# Fitting an antibody to a lysine-rich site on Lysin

A lysine on a loop of the target, Lysin, meets the starting antibody in two ways: it lies against an aromatic ring and pairs with an aspartate. More lysines follow on the adjoining helix, near a patch of hydrophobic side chains.

Target sequence: MKKLILGLCLMFTAHLSYAVDCPELSISQKVNMLKAYQYGENNMGKGWGITLAAIALQESELGLKVENKKTHDYGIFQNHLKTVVKRNKISPNVAKKKLLKDFDYAAKETHKELEFWTKVHGQPKSKKTLQKVLASYNAGYSYKIPKAKKYSQDVYNNMKVIAQCEFATNISKVNHEKIKKV

Starting antibody Fv: VH: QVQLQQSGPRLVRPSQTLSLTCAISGDSVSNDNASWSWIRQSPSRGLEWLGRTYLLIRWRNDYAVSVKSRITVNPDTSRNQFTLQLNSVTPEDTALYYCARGFESDDQDQPVIDYWGQGTLVTVSS VL: QSALTQPASVSGSPGQSITISCTGTSSDDRFYEFVSWYQQHPDKAPKVLLYEVSKRASGVSSRFSGSKSGNTASLTISGLQAEDQADYHCSSPDEEGFVVFGGGTKLTVL

Here is the predicted structure of the unmutated complex.
Amino acid sequence: MKKLILGLCLMFTAHLSYAVDCPELSISQKVNMLKAYQYGENNMGKGWGITLAAIALQESELGLKVENKKTHDYGIFQNHLKTVVKRNKISPNVAKKKLLKDFDYAAKETHKELEFWTKVHGQPKSKKTLQKVLASYNAGYSYKIPKAKKYSQDVYNNMKVIAQCEFATNISKVNHEKIKKV
Amino acid sequence: QVQLQQSGPRLVRPSQTLSLTCAISGDSVSNDNASWSWIRQSPSRGLEWLGRTYLLIRWRNDYAVSVKSRITVNPDTSRNQFTLQLNSVTPEDTALYYCARGFESDDQDQPVIDYWGQGTLVTVSS
Amino acid sequence: QSALTQPASVSGSPGQSITISCTGTSSDDRFYEFVSWYQQHPDKAPKVLLYEVSKRASGVSSRFSGSKSGNTASLTISGLQAEDQADYHCSSPDEEGFVVFGGGTKLTVL
Repeated sequence: MKKLILGLCLMFTAHLSYAVDCPELSISQKVNMLKAYQYGENNMGKGWGITLAAIALQESELGLKVENKKTHDYGIFQNHLKTVVKRNKISPNVAKKKLLKDFDYAAKETHKELEFWTKVHGQPKSKKTLQKVLASYNAGYSYKIPKAKKYSQDVYNNMKVIAQCEFATNISKVNHEKIKKV
Repeated sequence: QVQLQQSGPRLVRPSQTLSLTCAISGDSVSNDNASWSWIRQSPSRGLEWLGRTYLLIRWRNDYAVSVKSRITVNPDTSRNQFTLQLNSVTPEDTALYYCARGFESDDQDQPVIDYWGQGTLVTVSS
Repeated sequence: QSALTQPASVSGSPGQSITISCTGTSSDDRFYEFVSWYQQHPDKAPKVLLYEVSKRASGVSSRFSGSKSGNTASLTISGLQAEDQADYHCSSPDEEGFVVFGGGTKLTVL
């Protein structure tokens, strides 16, 4: 419904005044969003939590689709296997298993990739610089191709949805209370 | 066509807070391709960028090191404007103050300051 | 590293060309790929002329051109006219993305 309704909203100003339909997330997707948010805020700096959660939503639907055997991208953030193998000097089978099973390992590899692209494009203090960093996460130095630009726009839109629906903020407050009791 | 209209008092006593407002027409303060800066000019310092506010998913601020402890720049989305507050002013804060838009089009790799307000001369004296 | 140095003044006669320099202190000259130039007439706000070294803002005459070599950017005004008499400011981002201005250059048309 929310993906097909966009064609009926003709005005950008109507977009600002129109309530965004917040996607319904499973419990496991909410947990993964919280983990990505917390990792980004704790390890990458203020504002990176929403970015990292948006990447995880785009790449794997927050953990629902973690294997791309055609491109050899694995885990919640779809880390590229060859890059991880080369960076860490480990076997492909060890790297793949870590990317699929170890959230912090996958997040750390994504963190390293994003750090590299912020050095190339600059610190993301504008929409365009952030979108270049995101486009390069998808396509490296080919960040200007239409596919990479679409990827960066989709991630940026995910960031807006996550921020407006307050998934990470509201989940963080509620889950901290529940996690402490469990 | 973008226009920036400044308002605020022109005389401020030392130790008080300098407050200026910049009203925007022809654009939105919430335009996420734009940033909203305050810049001042004096004979001794020339043009000096003070800070900015901008919407990058959430509202963010960048402040020049020289004024970071005393400056606040805030958006006002309901009035389509943004403000400067500079605390604990001294006579060295006497300057011509400008608001300005930084804008980043698809053809640009970095934002450009493309529109300036008319300027407000603020004098700090006892 | 974020200081931009301009000559205090330059002068030229109508019809001539003049060049105004803007020199940075950073050894990483990639930041100077984003130099902008502003013209400011007396009692007026600055107006953008050039951005990204050599790109002209909308409505700016082709008499205004820009170039860069290492850490020095240059604004060239050809076919100098009386109305070109103004202050000229260069600007560049620093490595944190904050805005830095040069000291300004007063152009006198003789």

Antibody residues carry the label VH or VL, and all others belong to the target. Numbering is sequential along each chain rather than by an antibody scheme.

That loop lysine is K125, and its partners are VH Y54 and VH D62. Nearby, CDR-H2 rests against L130, Y156 and M159, CDR-H1 meets K127, and CDR-H3 meets K128. Every structure and outcome here is computed, so even plausible effects remain unmeasured predictions.

## Trial 1: VL F98Y

Q: What does VL F98Y do to binding?

A: It leaves predicted binding about the same. This CDR-L3 ring only grazes K125, with or without the hydroxyl. The starting design remains the running best.

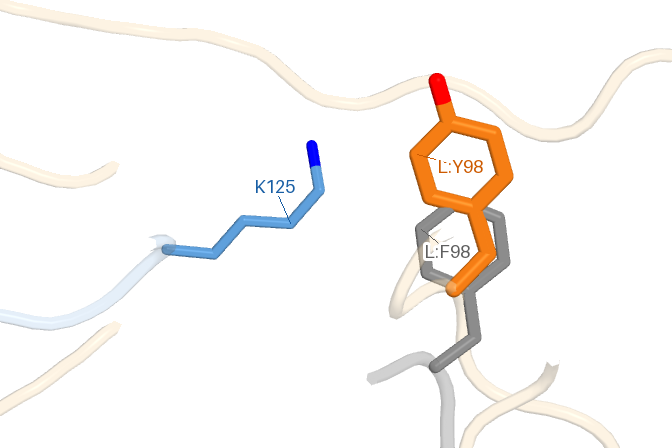
VL F98Y beside K125, with the old side chain in gray, the new one in orange and the target in blue. Only one of the repeated predictions is pictured each time, with dashes for its possible hydrogen bonds; only those that persist from model to model count as bonds in the text.

## Trial 2: VH Q110L

Q: How does predicted affinity change with VH Q110L?

A: Predicted affinity falls. The CDR-H3 glutamine brushes T129, whereas leucine finds no lasting partner. Elsewhere, VH L56 loses Y156, and VH S105 loses its backbone hydrogen bond to K128. A polar side chain seems better suited here, and glutamine stays.

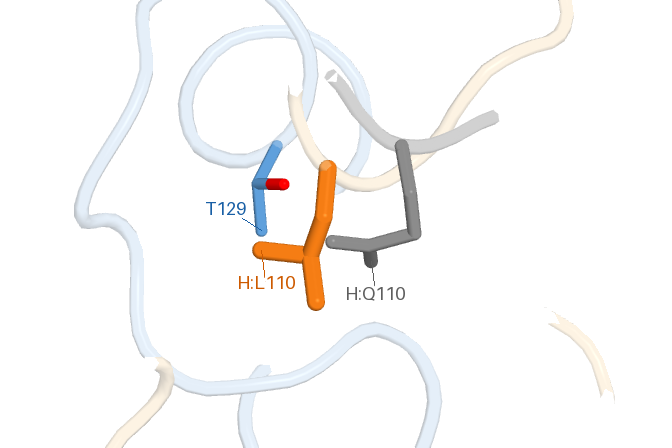
VH Q110L beside target residue T129.

## Trial 3: VH E104D

Q: What happens to binding in the VH E104D variant?

A: It likely stays put. The shorter CDR-H3 acid still hydrogen-bonds to S126 and lies against K128, and it adds a hydrogen bond to T129. Losses elsewhere, including the salt bridge from VH D32 to K127, may offset that gain. The substitution is not kept.

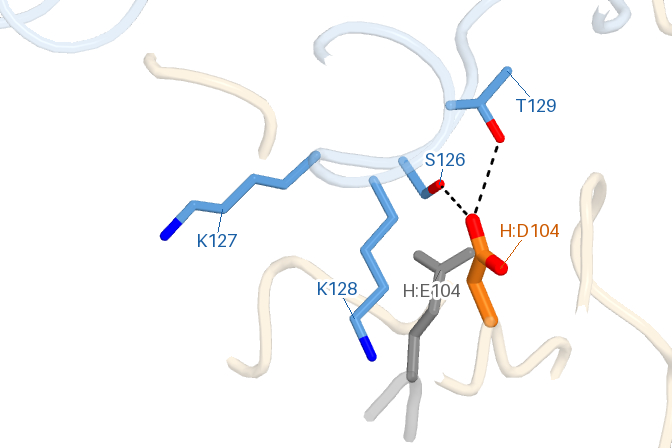
VH E104D with target residues S126, K127, K128 and T129.

## Trial 4: VH E104W

Q: How would VH E104W change engagement with the target?

A: Modelled engagement is about as strong as before, although the pose shifts. Tryptophan rests against K125 and S126, giving up glutamate's hydrogen bond and its contact with K128. K125 gains VH D109 as a partner but loses its salt bridge to VH D62. These exchanges appear to cancel, and the running best stands.

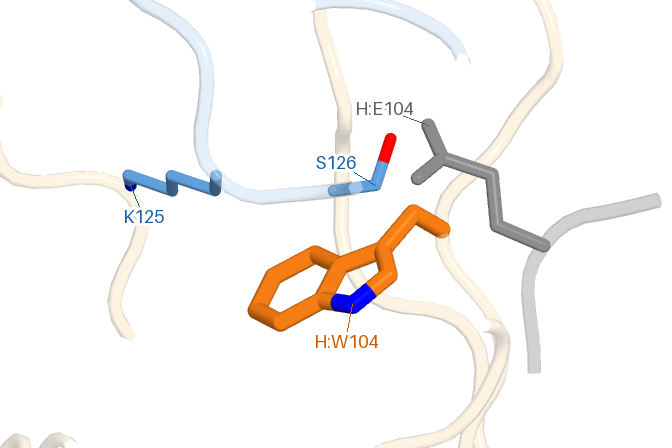
VH E104W with target residues K125 and S126, the old binder laid onto the new pose.

## Trial 5: VH N33D

Q: Does VH N33D leave binding intact?

A: Yes, predicted binding is essentially untouched. The CDR-H1 asparagine only skims K127, while aspartate forms a salt bridge with K128. However, VH L56 loses contact with S126 and Y156, and VH R52 brings a positive charge close to K125. A new salt bridge need not improve the whole interface, and asparagine stays.

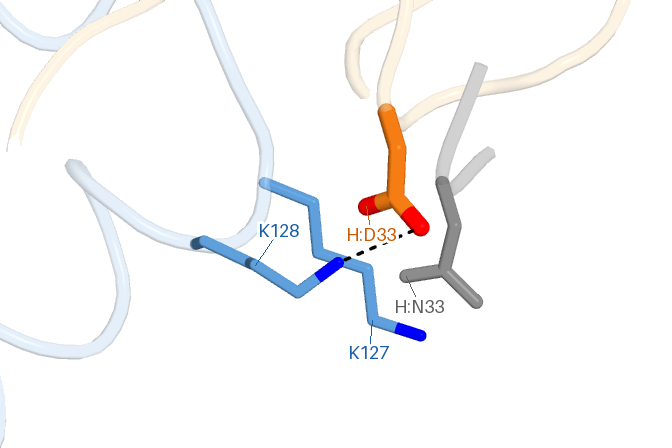
VH N33D with target residues K127 and K128.

## Trial 6: VH L56P

Q: Were the binder to carry VH L56P, how would it compare with the running best?

A: It is predicted to fare far worse. This CDR-H2 leucine nestles against S126, K127, L130 and Y156, and with proline the antibody cannot be placed reliably. Proline has less reach and restricts the backbone, either of which could be responsible. Leucine stays.

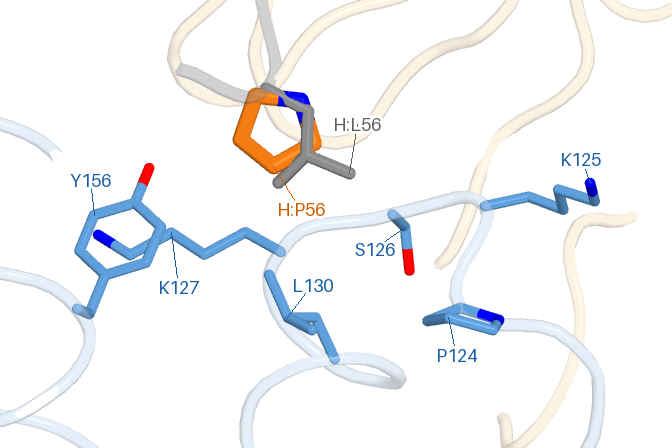
VH L56P among target residues including S126, K127, L130 and Y156.

## Trial 7: VH L56S

Q: What does VH L56S do to binding?

A: It severely impairs predicted binding, again leaving no trustworthy pose, and is dropped. Serine lacks proline's backbone restriction, so the likelier common cause is the loss of leucine's nonpolar bulk against L130 and the hydrocarbon stem of K127.

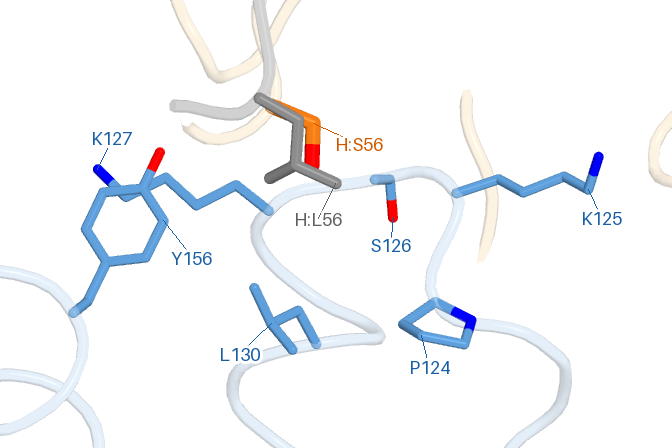
VH L56S laid onto the earlier design's pose, near target residues including K127, L130 and Y156.

## Trial 8: VH E104H

Q: What change in predicted affinity follows from VH E104H?

A: Predicted affinity rises. Histidine preserves the hydrogen bond to S126 and the contact with K128, and it both hydrogen-bonds to and leans against T129. K128 gains a hydrogen bond from VH N33 while losing those from the backbones of VH S105 and VH D106.

Aspartate reaches the same two hydrogen-bond partners without benefit, and tryptophan offers a ring without benefit. The advantage may therefore come from combining those bonds with a compact ring's close fit. This variant becomes the running best.

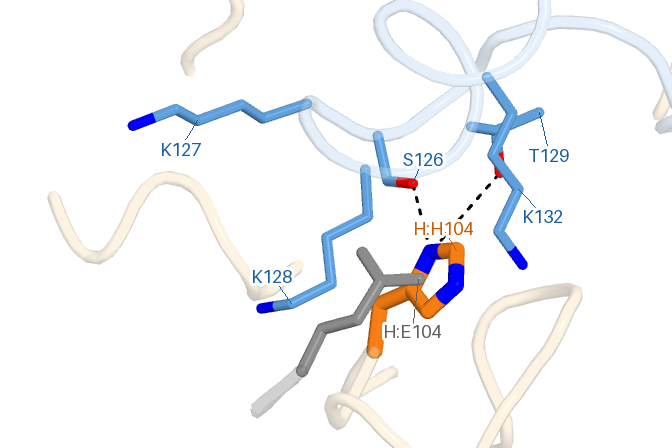
VH E104H with target residues S126, K127, K128, T129 and K132.

## Trial 9: VH Y54F

Q: What happens to binding when VH Y54F is added?

A: It likely goes up. Either CDR-H2 ring lies against K125, so that contact does not need the hydroxyl. The only other change is the loss of the hydrogen bond from VH N33 to K128, so the contacts do not explain the gain. The running best now carries VH Y54F + VH E104H.

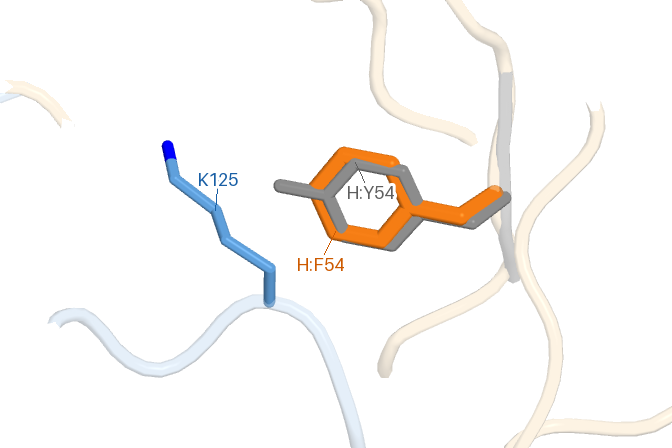
VH Y54F beside target residue K125.

## Trial 10: VH L56N

Q: How would VH L56N change engagement with the target?

A: It greatly weakens modelled engagement. Leucine sits against K127 and L130 in the running best, but asparagine yields no dependable pose. The two side chains are similar in size, which suggests that hydrophobic character matters as well as bulk. Leucine is retained.

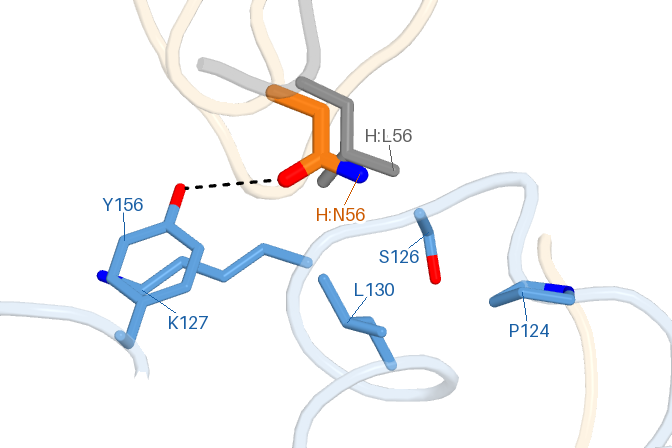
VH L56N among target residues including K127, L130 and Y156.

## Trial 11: VH L56V

Q: Does VH L56V leave binding intact?

A: No, it impairs predicted binding, though less than proline, serine or asparagine does. Valine contacts S126 in place of K127 and L130. It is hydrophobic but apparently too short to reach leucine's partners, and it is not kept.

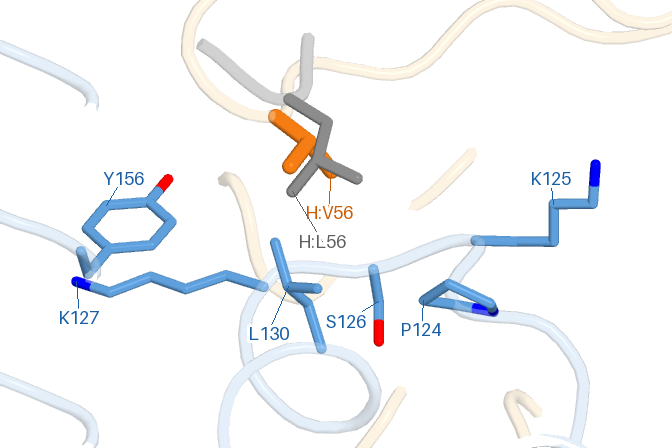
VH L56V among target residues including S126, K127 and L130.

## Trial 12: VL E96S

Q: Were the binder to carry VL E96S, how would it fare against the target?

A: Likely on par with the running best, which stays. The CDR-L3 glutamate hydrogen-bonds to K125 through its backbone, while serine makes only glancing contact with Q123 and K125. Neither that bond nor the charge seems to contribute much.

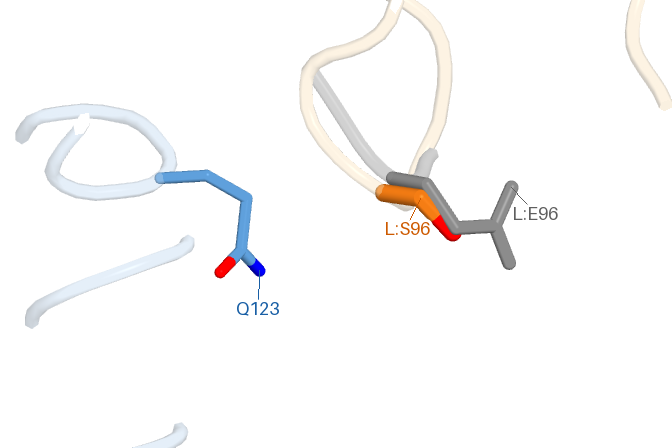
VL E96S beside target residue Q123.

## Trial 13: VL E33R

Q: What does VL E33R do to binding?

A: It enhances predicted binding. The CDR-L1 glutamate has no stable contact with the target, whereas arginine hydrogen-bonds to the backbone of K119 and V120. Arginine is longer and can donate hydrogen bonds to carbonyl oxygens, which probably explains why a positive residue helps among so many lysines. The substitution joins the running best.

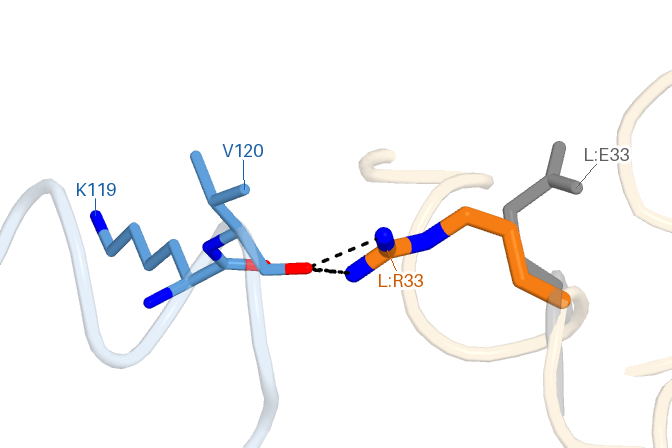
VL E33R with target residues K119 and V120.

## Trial 14: VH R58M

Q: How does predicted affinity respond to VH R58M?

A: Predicted affinity holds steady. Both side chains lie against I50, suggesting that this CDR-H2 contact relies on nonpolar surface more than on charge. Arginine stays.

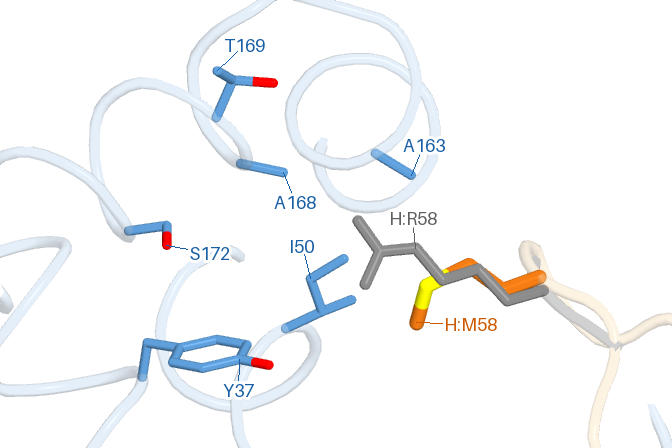
VH R58M among target residues including Y37, I50 and A163.

## Trial 15: VH D109F

Q: What happens to binding in the VH D109F variant?

A: It likely stays about the same. CDR-H3 trades a salt bridge with K132 for faint contacts with H121, T129 and K132, while VH R58 picks up A163. The bridge may be worth little, or the new contacts may compensate. The running best is unchanged.

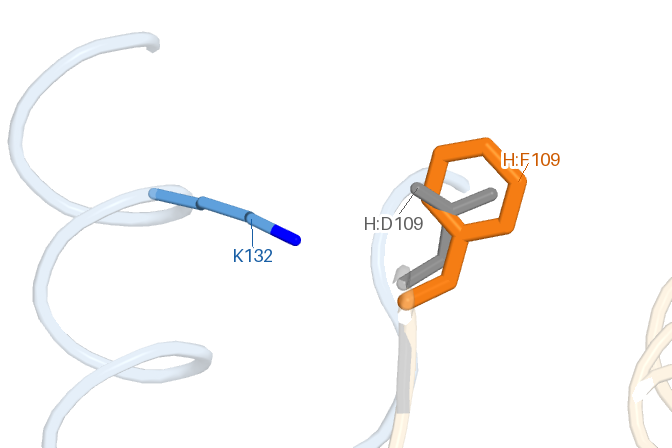
VH D109F beside target residue K132.

## What this target wants from a binder

The best design carries VH Y54F + VH E104H + VL E33R. It is predicted to bind far better than the start, with a confidently modelled interface.

Final sequence: VH: QVQLQQSGPRLVRPSQTLSLTCAISGDSVSNDNASWSWIRQSPSRGLEWLGRTFLLIRWRNDYAVSVKSRITVNPDTSRNQFTLQLNSVTPEDTALYYCARGFHSDDQDQPVIDYWGQGTLVTVSS VL: QSALTQPASVSGSPGQSITISCTGTSSDDRFYRFVSWYQQHPDKAPKVLLYEVSKRASGVSSRFSGSKSGNTASLTISGLQAEDQADYHCSSPDEEGFVVFGGGTKLTVL

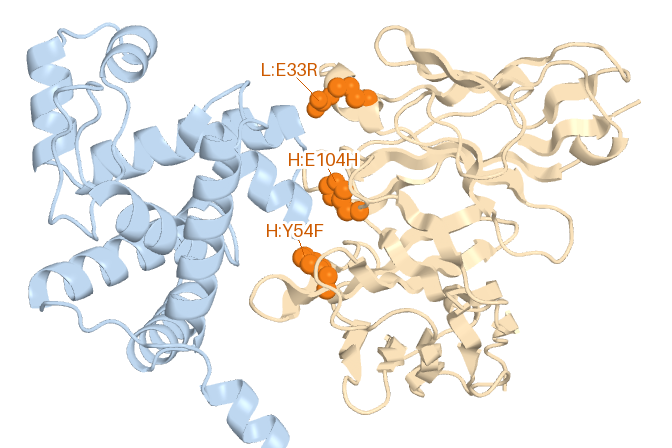
The final complex, with the target in pale blue, the binder in pale orange and the side chains that differ from the start as orange spheres.

The predictions favor a hydrophobic anchor supported by well-placed hydrogen bonds. The anchor is leucine at VH 56, against K127 and L130, with the untested VH I57 alongside on Y156, M159 and K160. They also favor phenylalanine at VH 54 against K125, histidine at VH 104 bonding to S126 and T129, and arginine at VL 33 reaching the target backbone. Glutamine is preferred to leucine at VH 110, where it hydrogen-bonds to T129 and the H121 backbone in the final model.

They argue most strongly against proline or polar residues at VH 56, and even valine falls short there. Nor do they reward choosing acids simply because the site is rich in lysine: adding a salt bridge at VH 33 or removing one at VH 109 makes little predicted difference.